Student: The target is a NifU N-terminal domain protein, from a family that helps assemble iron-sulfur clusters, and the design is a 70-residue minibinder.

Target sequence: MYSKKVMDHFMNPRNVGEIPDADGVGTVGNPVCGDLMTMYIKVKDDKLADIKFKTFGCGAAIATSSMTTELAMGKTLEEALKITRADVAKNLGGLPPIKMHCSNLAADALHEAIKDYQKKKEAKK

Starting binder sequence: PSPVKFSKEFKKNFRKMDKDDGIEIVESILENNSDEFSKKELKFFRKFLRELEKVDDDDYDDLMDEYLDN

Backbone model:
């Protein structure tokens, strides 16, 4: 049973979409559950200037993606890398235990997007 | 006609969920979000839940067309 905050973020997800010229893109999936989470970021002055997501999965997968974008928007890359799955679940008022392990992967997708940006930035040097 | 207007993102996401995930969503609406909906909207969700619980895979897309399209 989902909390009211999870239902809000599922029914009205924030920052849904793609960024066509994204500075970084990160994708994580769980092939057992079929969930697929993609984060797109734009970086300006070492901060997340824009974040969008596309997620295919259950209500928890979508809600955690939406909450992750809200927690990370405007943060430095270092601050954003410190956002954990637990932080996301806490800000949503909790998640059912099975969803914590299978569908709460959006923070990982964000971290992969940041790593993708950092790799691309280093390769251009 | 559906008394509930669903966002494009909700409809897209809901159609791609498996049946058990969809049931969980509608159950959560009825249990935890009922104060956000009118009596007519709640009746709609109760009917939708009953149909979701019995729908065959072959009929799933038709059910989604009936309940999610405005």
């Amino acid at each position: 049973m989902y909390s009211k905050k999870v239902m809000d973020h599922f029914m009205n997800p924030r920052n849904v979409g793609e960024i066509p010229d994204a500075d970084g893109v990160g994708t994580v999936g769980n092939p057992v559950c079929g969930d697929l989470m993609t984060m797109y970021i734009k970086v300006k002055d070492d901060k997340l200037a824009d974040i969008k997501f596309k997620t295919f999965g259950c209500g928890a997968a979508i809600a955690t993606s939406s909450m992750t974008t809200e927690l990370a928007m405007g943060k430095t890359l270092e601050e954003a890398l410190k956002i954990t799955r637990a932080d996301v679940a806490k800000n949503l008022g909790g998640l059912p235990p099975i969803k914590m392990h299978c569908s709460n992967l959006a923070a990982d997708a964000l971290h992969e997007a940041i790593k993708d940006y950092q790799k691309k930035k280093e390769a251009k040097k | 006609p559906s008394p509930v207007k669903f966002s494009k993102e909700f409809k897209k996401n809901f159609r791609k969920m498996d049946k058990d995930d969809g049931i969980e969503i509608v159950e959560s609406i009825l249990e935890n979000n009922s104060d956000e909906f009118s009596k007519k909207e709640l009746k709609f969700f109760r009917k939708f839940l009953r149909e979701l619980e019995k729908v065959d895979d072959d009929d799933y897309d038709d059910l989604m067309d009936e309940y999610l399209d405005n």

Where is the site?

Tutor: It takes in the target's N-terminal Met1 and Tyr2, the helix bearing Lys4, Met7, Phe10 and Met11, and nearby Phe56, Cys58, Ile62 and Lys99. The binder faces it with its first two helices. Every structure and outcome here is computed, with no lab measurement behind it. Each variant is compared with the parent sequence, the best design up to that point.

Student: What do the binder replacements M17L and D21E do?

Tutor: Together they are predicted to diminish binding. In the parent, the binder's loop residue Met17 lies against target Phe10 and Cys58, while Asp21 in helix 2 touches Cys58 and forms a salt bridge with Lys99. Both replacements are chemically mild, but the variant has no reliable placement on the target, so the cause is unclear.

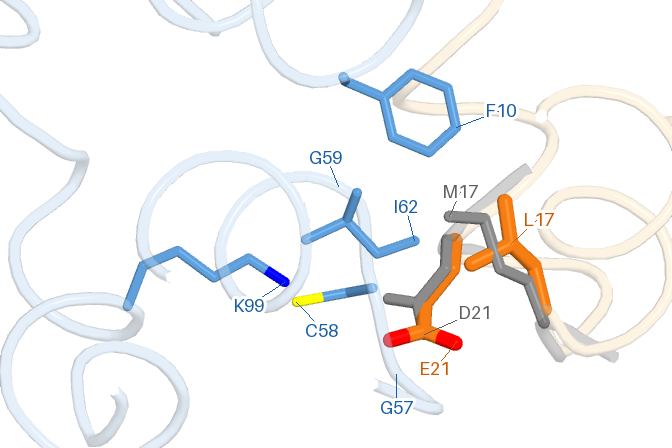
M17L and D21E laid onto the parent's pose near target Phe10, Cys58 and Lys99, with old side chains gray, new ones orange and target residues blue. The close-ups each come from a single predicted structure, whose polar contacts are dashed; only those that persist from model to model count as bonds in the text.

Student: What about F10Y with I25S?

Tutor: This pair is predicted to diminish binding. The binder's Phe10, in helix 1, rests on the target's Phe10 and Met11, and its Ile25, in helix 2, meets target Tyr2, Met7 and Phe10. No dependable pose emerges. Either hydroxyl could be unwelcome on this greasy patch, and serine also gives up bulk.

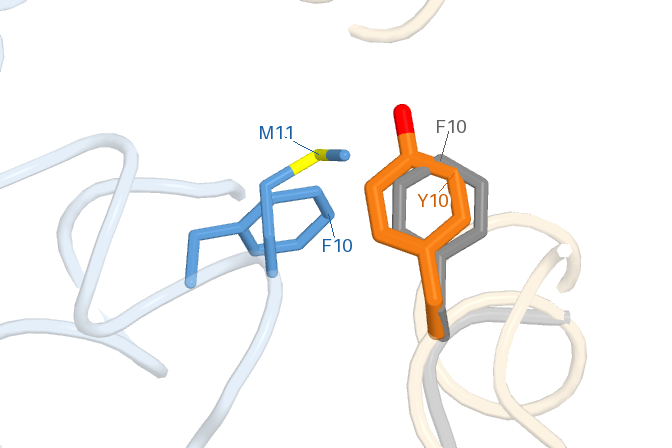
F10Y superimposed on the parent's pose beside target Phe10 and Met11.

Student: And E24W with E31D?

Tutor: They are predicted to diminish binding. In helix 2, the binder's Glu24 packs and hydrogen-bonds with target Tyr2 and pairs with Lys99, while Glu31 leans on target Met1. Tryptophan cannot form that salt bridge and aspartate has less reach. Either might matter, but the new contacts are uncertain.

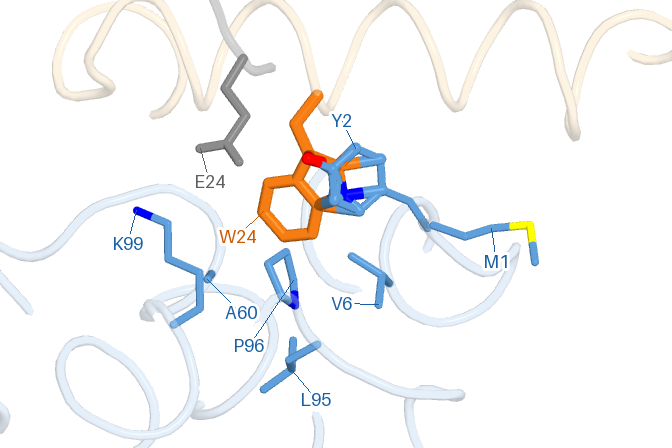
E24W with target residues including Tyr2, Pro96 and Lys99.

Student: Suppose those positions get E24K and E31R.

Tutor: That too is predicted to diminish binding, and the pose is unresolved. Both acids become bases. Binder Lys24 would plausibly repel target Lys99, though Arg31 could share the responsibility.

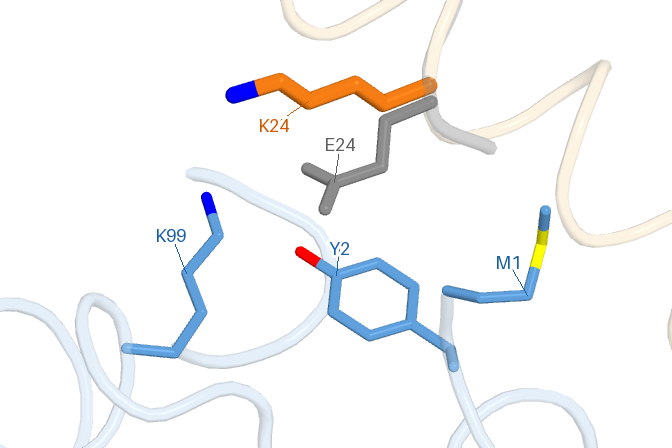
E24K overlaid on the parent's pose near target Met1, Tyr2 and Lys99.

Student: How do N13K and S28E fare?

Tutor: They are predicted to diminish binding. The binder's Asn13, in helix 1, sits against target Ile62. Its Ser28, in helix 2, hydrogen-bonds to the backbone of target Tyr2 and touches Met7. Long, charged side chains may fit poorly in these spots, though there is no trustworthy pose to show it.

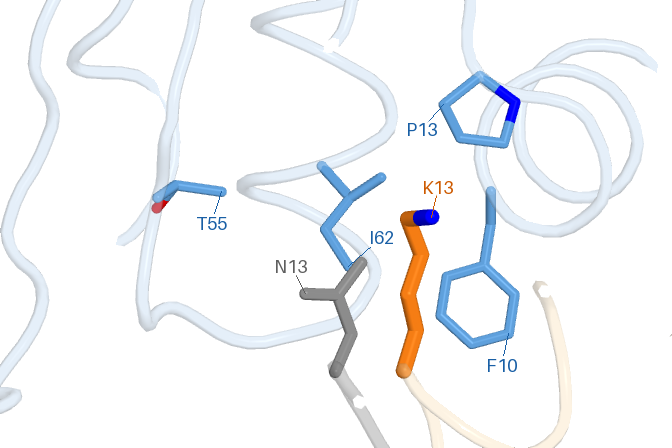
N13K among target Phe10, Pro13, Thr55 and Ile62.

Student: What does E24N do alone?

Tutor: It is predicted to diminish binding, with no settled pose. Asparagine can still hydrogen-bond, but it is shorter and neutral. Every replacement of the binder's Glu24 removes the acid, and this one does so in isolation, which suggests that charge, reach or both matter beside target Tyr2 and Lys99.

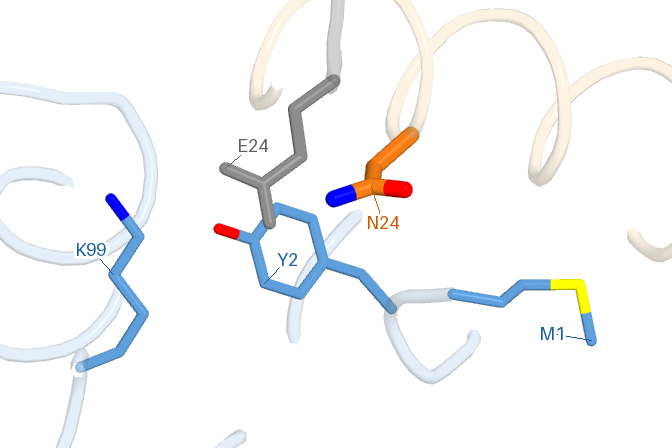
E24N beside target Met1, Tyr2 and Lys99.

Student: What about M64K?

Tutor: Lysine there is predicted to diminish binding. The binder's Met64, in helix 4, has no lasting contact with the target, and the variant cannot be placed reliably. The contacts offer no explanation, though a new charge might disturb the binder's own packing.

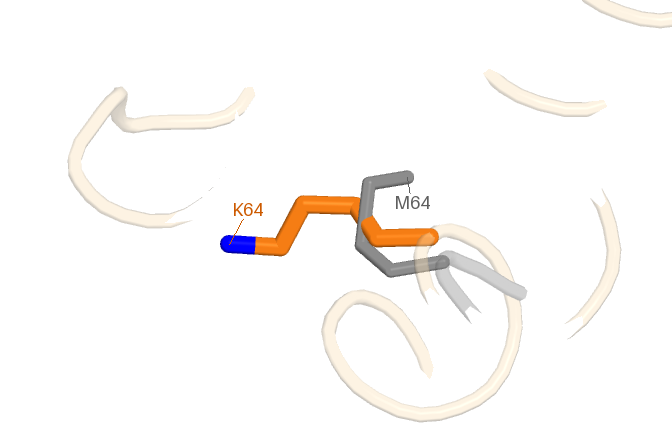
M64K laid onto the parent's pose, with no target residue near enough to draw.

Student: And D21P with E27R?

Tutor: The combination is predicted to diminish binding, leaving the pose in doubt. Proline removes the binder acid that pairs with target Lys99 and constrains the backbone of helix 2. Further along, binder Glu27 only grazes target Met1. The change at 21 seems the likelier cause, but it is not isolated.

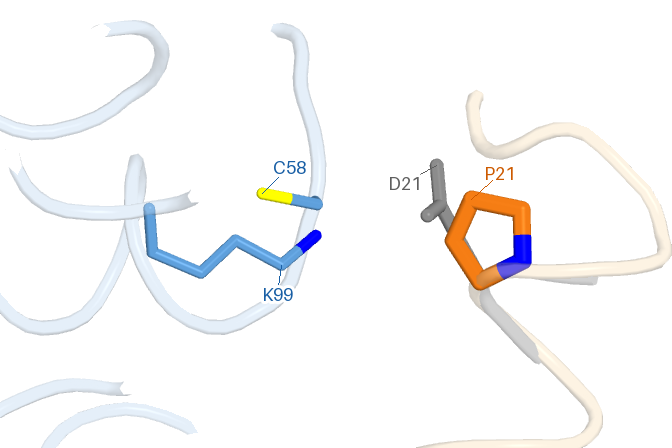
D21P superimposed on the parent's pose near target Cys58 and Lys99.

Student: How about K12Y with I29S?

Tutor: These are predicted to diminish binding. Tyrosine removes a possible repulsion between the binder's Lys12, in helix 1, and target Lys54. Serine, however, replaces Ile29, which packs from helix 2 onto target Met7. Losing that nonpolar cover may outweigh any relief, though no firm pose confirms it.

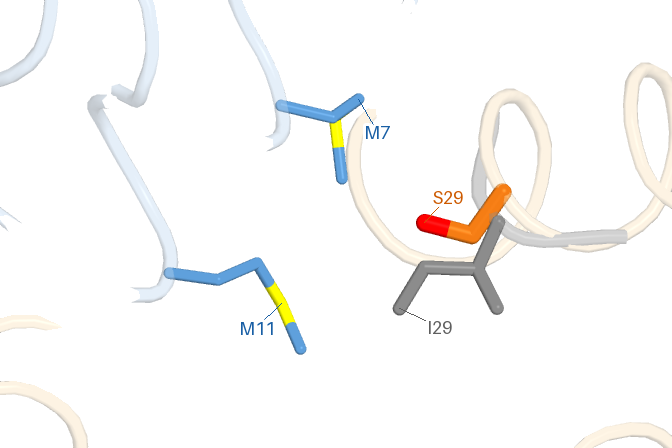
I29S overlaid on the parent's pose next to target Met7 and Met11.

Student: What happens with F10M?

Tutor: This single replacement is predicted to diminish binding, and its contacts cannot be read with confidence. Methionine is still hydrophobic, so greasiness alone seems insufficient against target Phe10 and Met11. Along with the tyrosine variant, it suggests that a plain, rigid phenyl ring suits this spot.

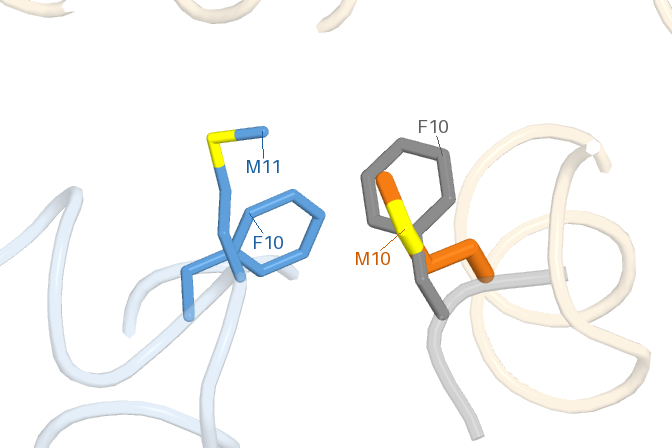
F10M beside target Phe10 and Met11.

Student: And F6Y?

Tutor: F6Y is predicted to boost binding, and the variant becomes the parent sequence. Neither ring at this binder loop position holds a steady contact with the target. Nearby, though, binder Ser7 gains a hydrogen bond to the backbone of target Met11, and Glu9 settles against target Pro13. The effect may be indirect, through how the loop sits.

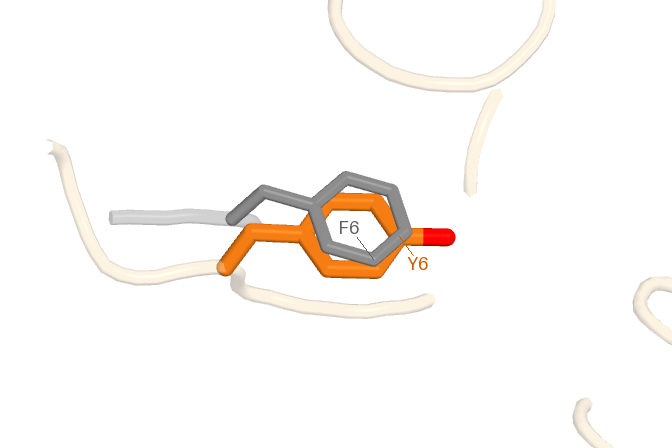
F6Y, with no target residue close enough to be shown.

Student: What do S2P and K16R do?

Tutor: They are predicted to boost binding, and both are carried forward. Binder position 2, in the opening loop, stays free of the target. Arg16, in helix 1, lies on target Phe56 as lysine did. Its flat guanidinium group may suit the ring better, or proline may stiffen the loop, but the unchanged contacts cannot decide.

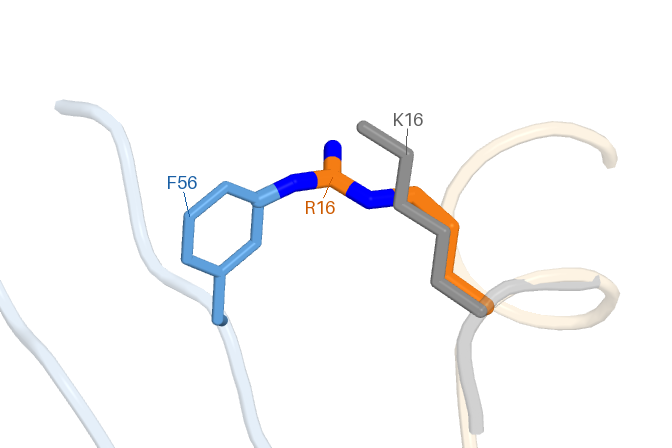
K16R against target Phe56.

Student: What about I29S with N33V?

Tutor: This variant is predicted to diminish binding sharply. In the parent's helix 2, both Ile29 and Asn33 touch target Met7, and Asn33 also meets Lys4. No credible pose remains. Serine again strips away nonpolar bulk, while β-branched valine may sit poorly in the helix, and their shares cannot be separated.

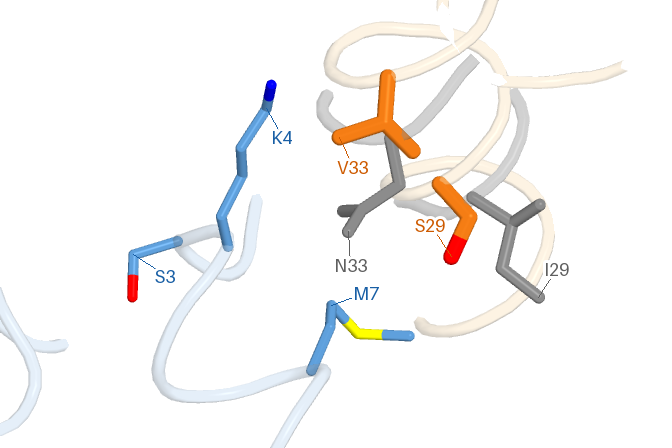
N33V and I29S laid onto the parent's pose near target Ser3, Lys4 and Met7.

Student: And R16K with D21S?

Tutor: The pair is predicted to diminish binding greatly, with no reliable placement. It restores the binder's earlier lysine at the position facing target Phe56 and removes the Asp21 that rests on target Cys58. Losing an acid near target Lys99 could be costly, but the reversal at 16 may contribute.

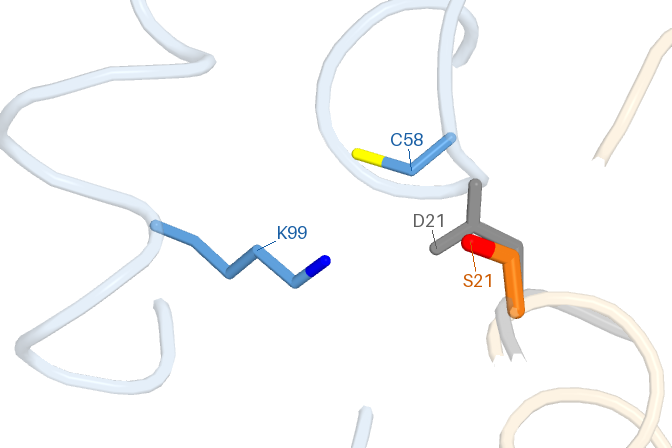
D21S superimposed on the parent's pose beside target Cys58 and Lys99.

Student: How do N32V and F37Y fare?

Tutor: Together they are predicted to boost binding, and both join the parent sequence. In helix 2, binder Asn32 gives up its hydrogen bond to the backbone of target Tyr2, and valine only brushes Tyr2, Ser3, Lys4 and Met7. At loop position 37, tyrosine skims target Met11, where phenylalanine had no steady contact. Binder Glu24 gains packing on Tyr2, while Ser28, Ile29 and Asn33 lose it on Tyr2, Met7 and Lys4 respectively. These shifts do not clearly explain the gain.

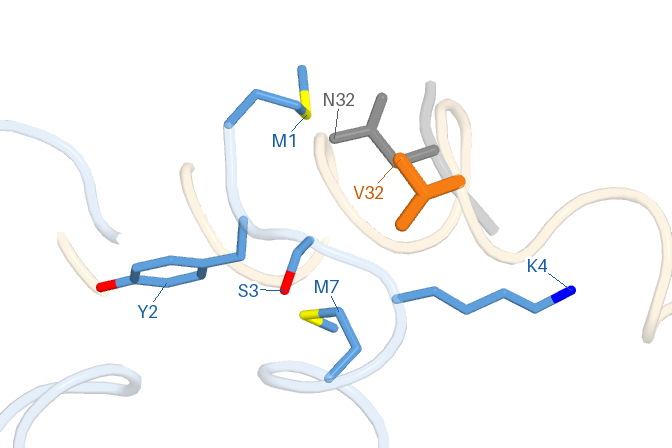
N32V near target Tyr2, Ser3, Lys4 and Met7.

Student: What does M17E do?

Tutor: It is predicted to diminish binding by a wide margin, and the pose becomes uncertain. The binder's Met17 covers target Phe10 and Cys58. A carboxylate there would probably have to shed water without finding a compensating charge.

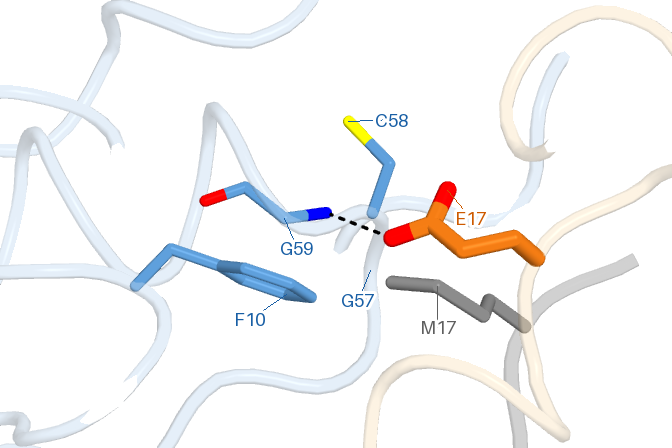
M17E beside target Phe10, Gly57, Cys58 and Gly59.

Student: And I29Y?

Tutor: Tyrosine is predicted to diminish binding strongly. The binder's Ile29 now rests on target Met11, and Tyr29 reaches both Met7 and Met11. Binder Tyr6, Ser28 and Val32 gain packing on target Met11, Tyr2 and Lys4 respectively, but binder Asp35 loses its salt bridge with Lys4. The bulky ring may force a less favorable seating, so broader contact need not mean a better fit.

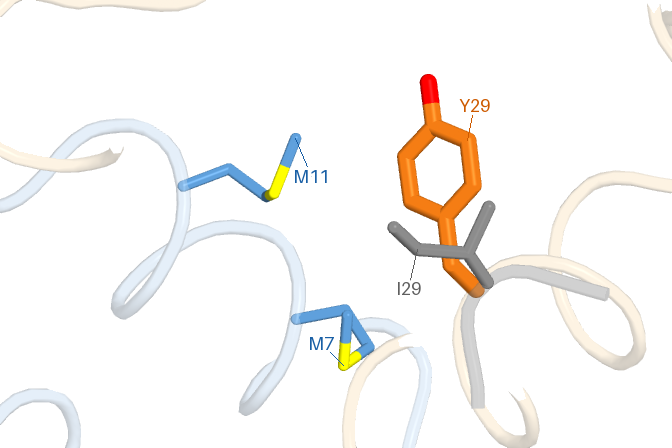
I29Y with target Met7 and Met11.

Student: What about M17L with N33M?

Tutor: This pairing is predicted to boost binding, and it becomes the parent sequence. Binder Leu17 keeps target Cys58 but lets go of Phe10. Where Asn33 scarcely reached target Lys4 and Met7, Met33 packs on Met7 and Met11. Binder Ile29 regains Met7 and Val32 meets Lys4, while Asp21 leaves Cys58 and Glu24 loses its salt bridge with Lys99. A flexible nonpolar chain plausibly suits the target's methionines, though neither replacement is tested alone.

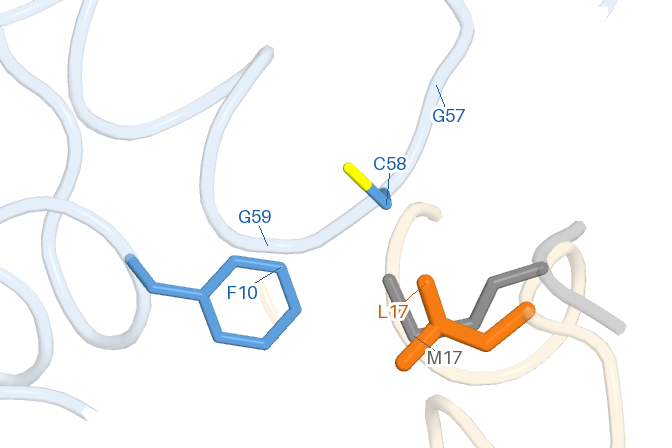
M17L near target Phe10, Gly57, Cys58 and Gly59.

Student: And D21E with K47R?

Tutor: They are predicted to leave binding about the same, so neither is kept. Binder Glu21 retains the salt bridge with target Lys99, packs on Tyr2 and Cys58, and hydrogen-bonds to Tyr2 and the backbone of Gly59. Binder Glu36 also gains contact with target Lys4, while position 47, in helix 3, stays clear of the target. The added contacts bring no evident gain. Leu17 with Glu21 fared worse in the starting design, so their effect seems to depend on the surrounding sequence.

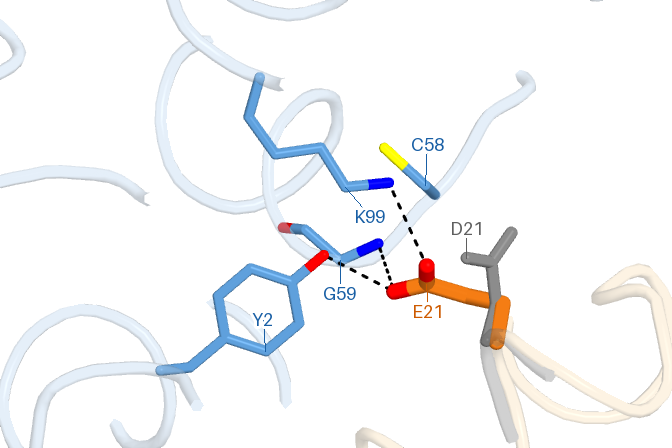
D21E among target Tyr2, Cys58, Gly59 and Lys99.

Student: Which design is best overall?

Tutor: The one carrying S2P, F6Y, K16R, M17L, N32V, N33M and F37Y. It is predicted to bind far better than the start, with a confidently modelled interface.

Final binder sequence: PPPVKYSKEFKKNFRRLDKDDGIEIVESILEVMSDEYSKKELKFFRKFLRELEKVDDDDYDDLMDEYLDN

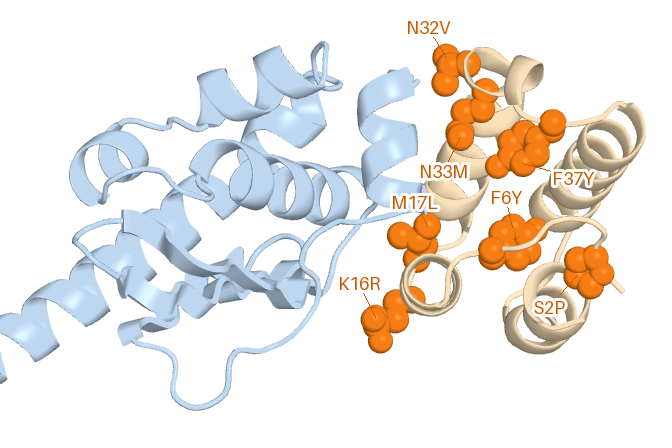
The final complex, with the target pale blue, the binder pale orange and the side chains that differ from the start as orange spheres.

Student: So what does this target want from a binder?

Tutor: The predictions favor nonpolar cover for the target's Met7, Phe10 and Met11, supplied by binder Phe10, Ile25, Ile29 and Met33, with leucine or methionine at 17 against target Cys58. Shape seems to count, since phenylalanine beats methionine at 10 and isoleucine beats tyrosine at 29.

Around that core, they favor an acid at binder position 21 for target Lys99 and glutamate at 24 against Tyr2. The best design also has a small Ser28 bonding to the backbone of Tyr2, Arg16 on Phe56, and Val32 and Glu36 at Lys4, though these are not tested singly. Tyrosine is favored at binder position 6, apparently indirectly.

They weigh against an acid at 17, a bulky ring at 29, giving up Glu24 and putting lysine at 64. Serine at 21, 25 or 29 also looks best avoided, although that evidence comes only from paired replacements.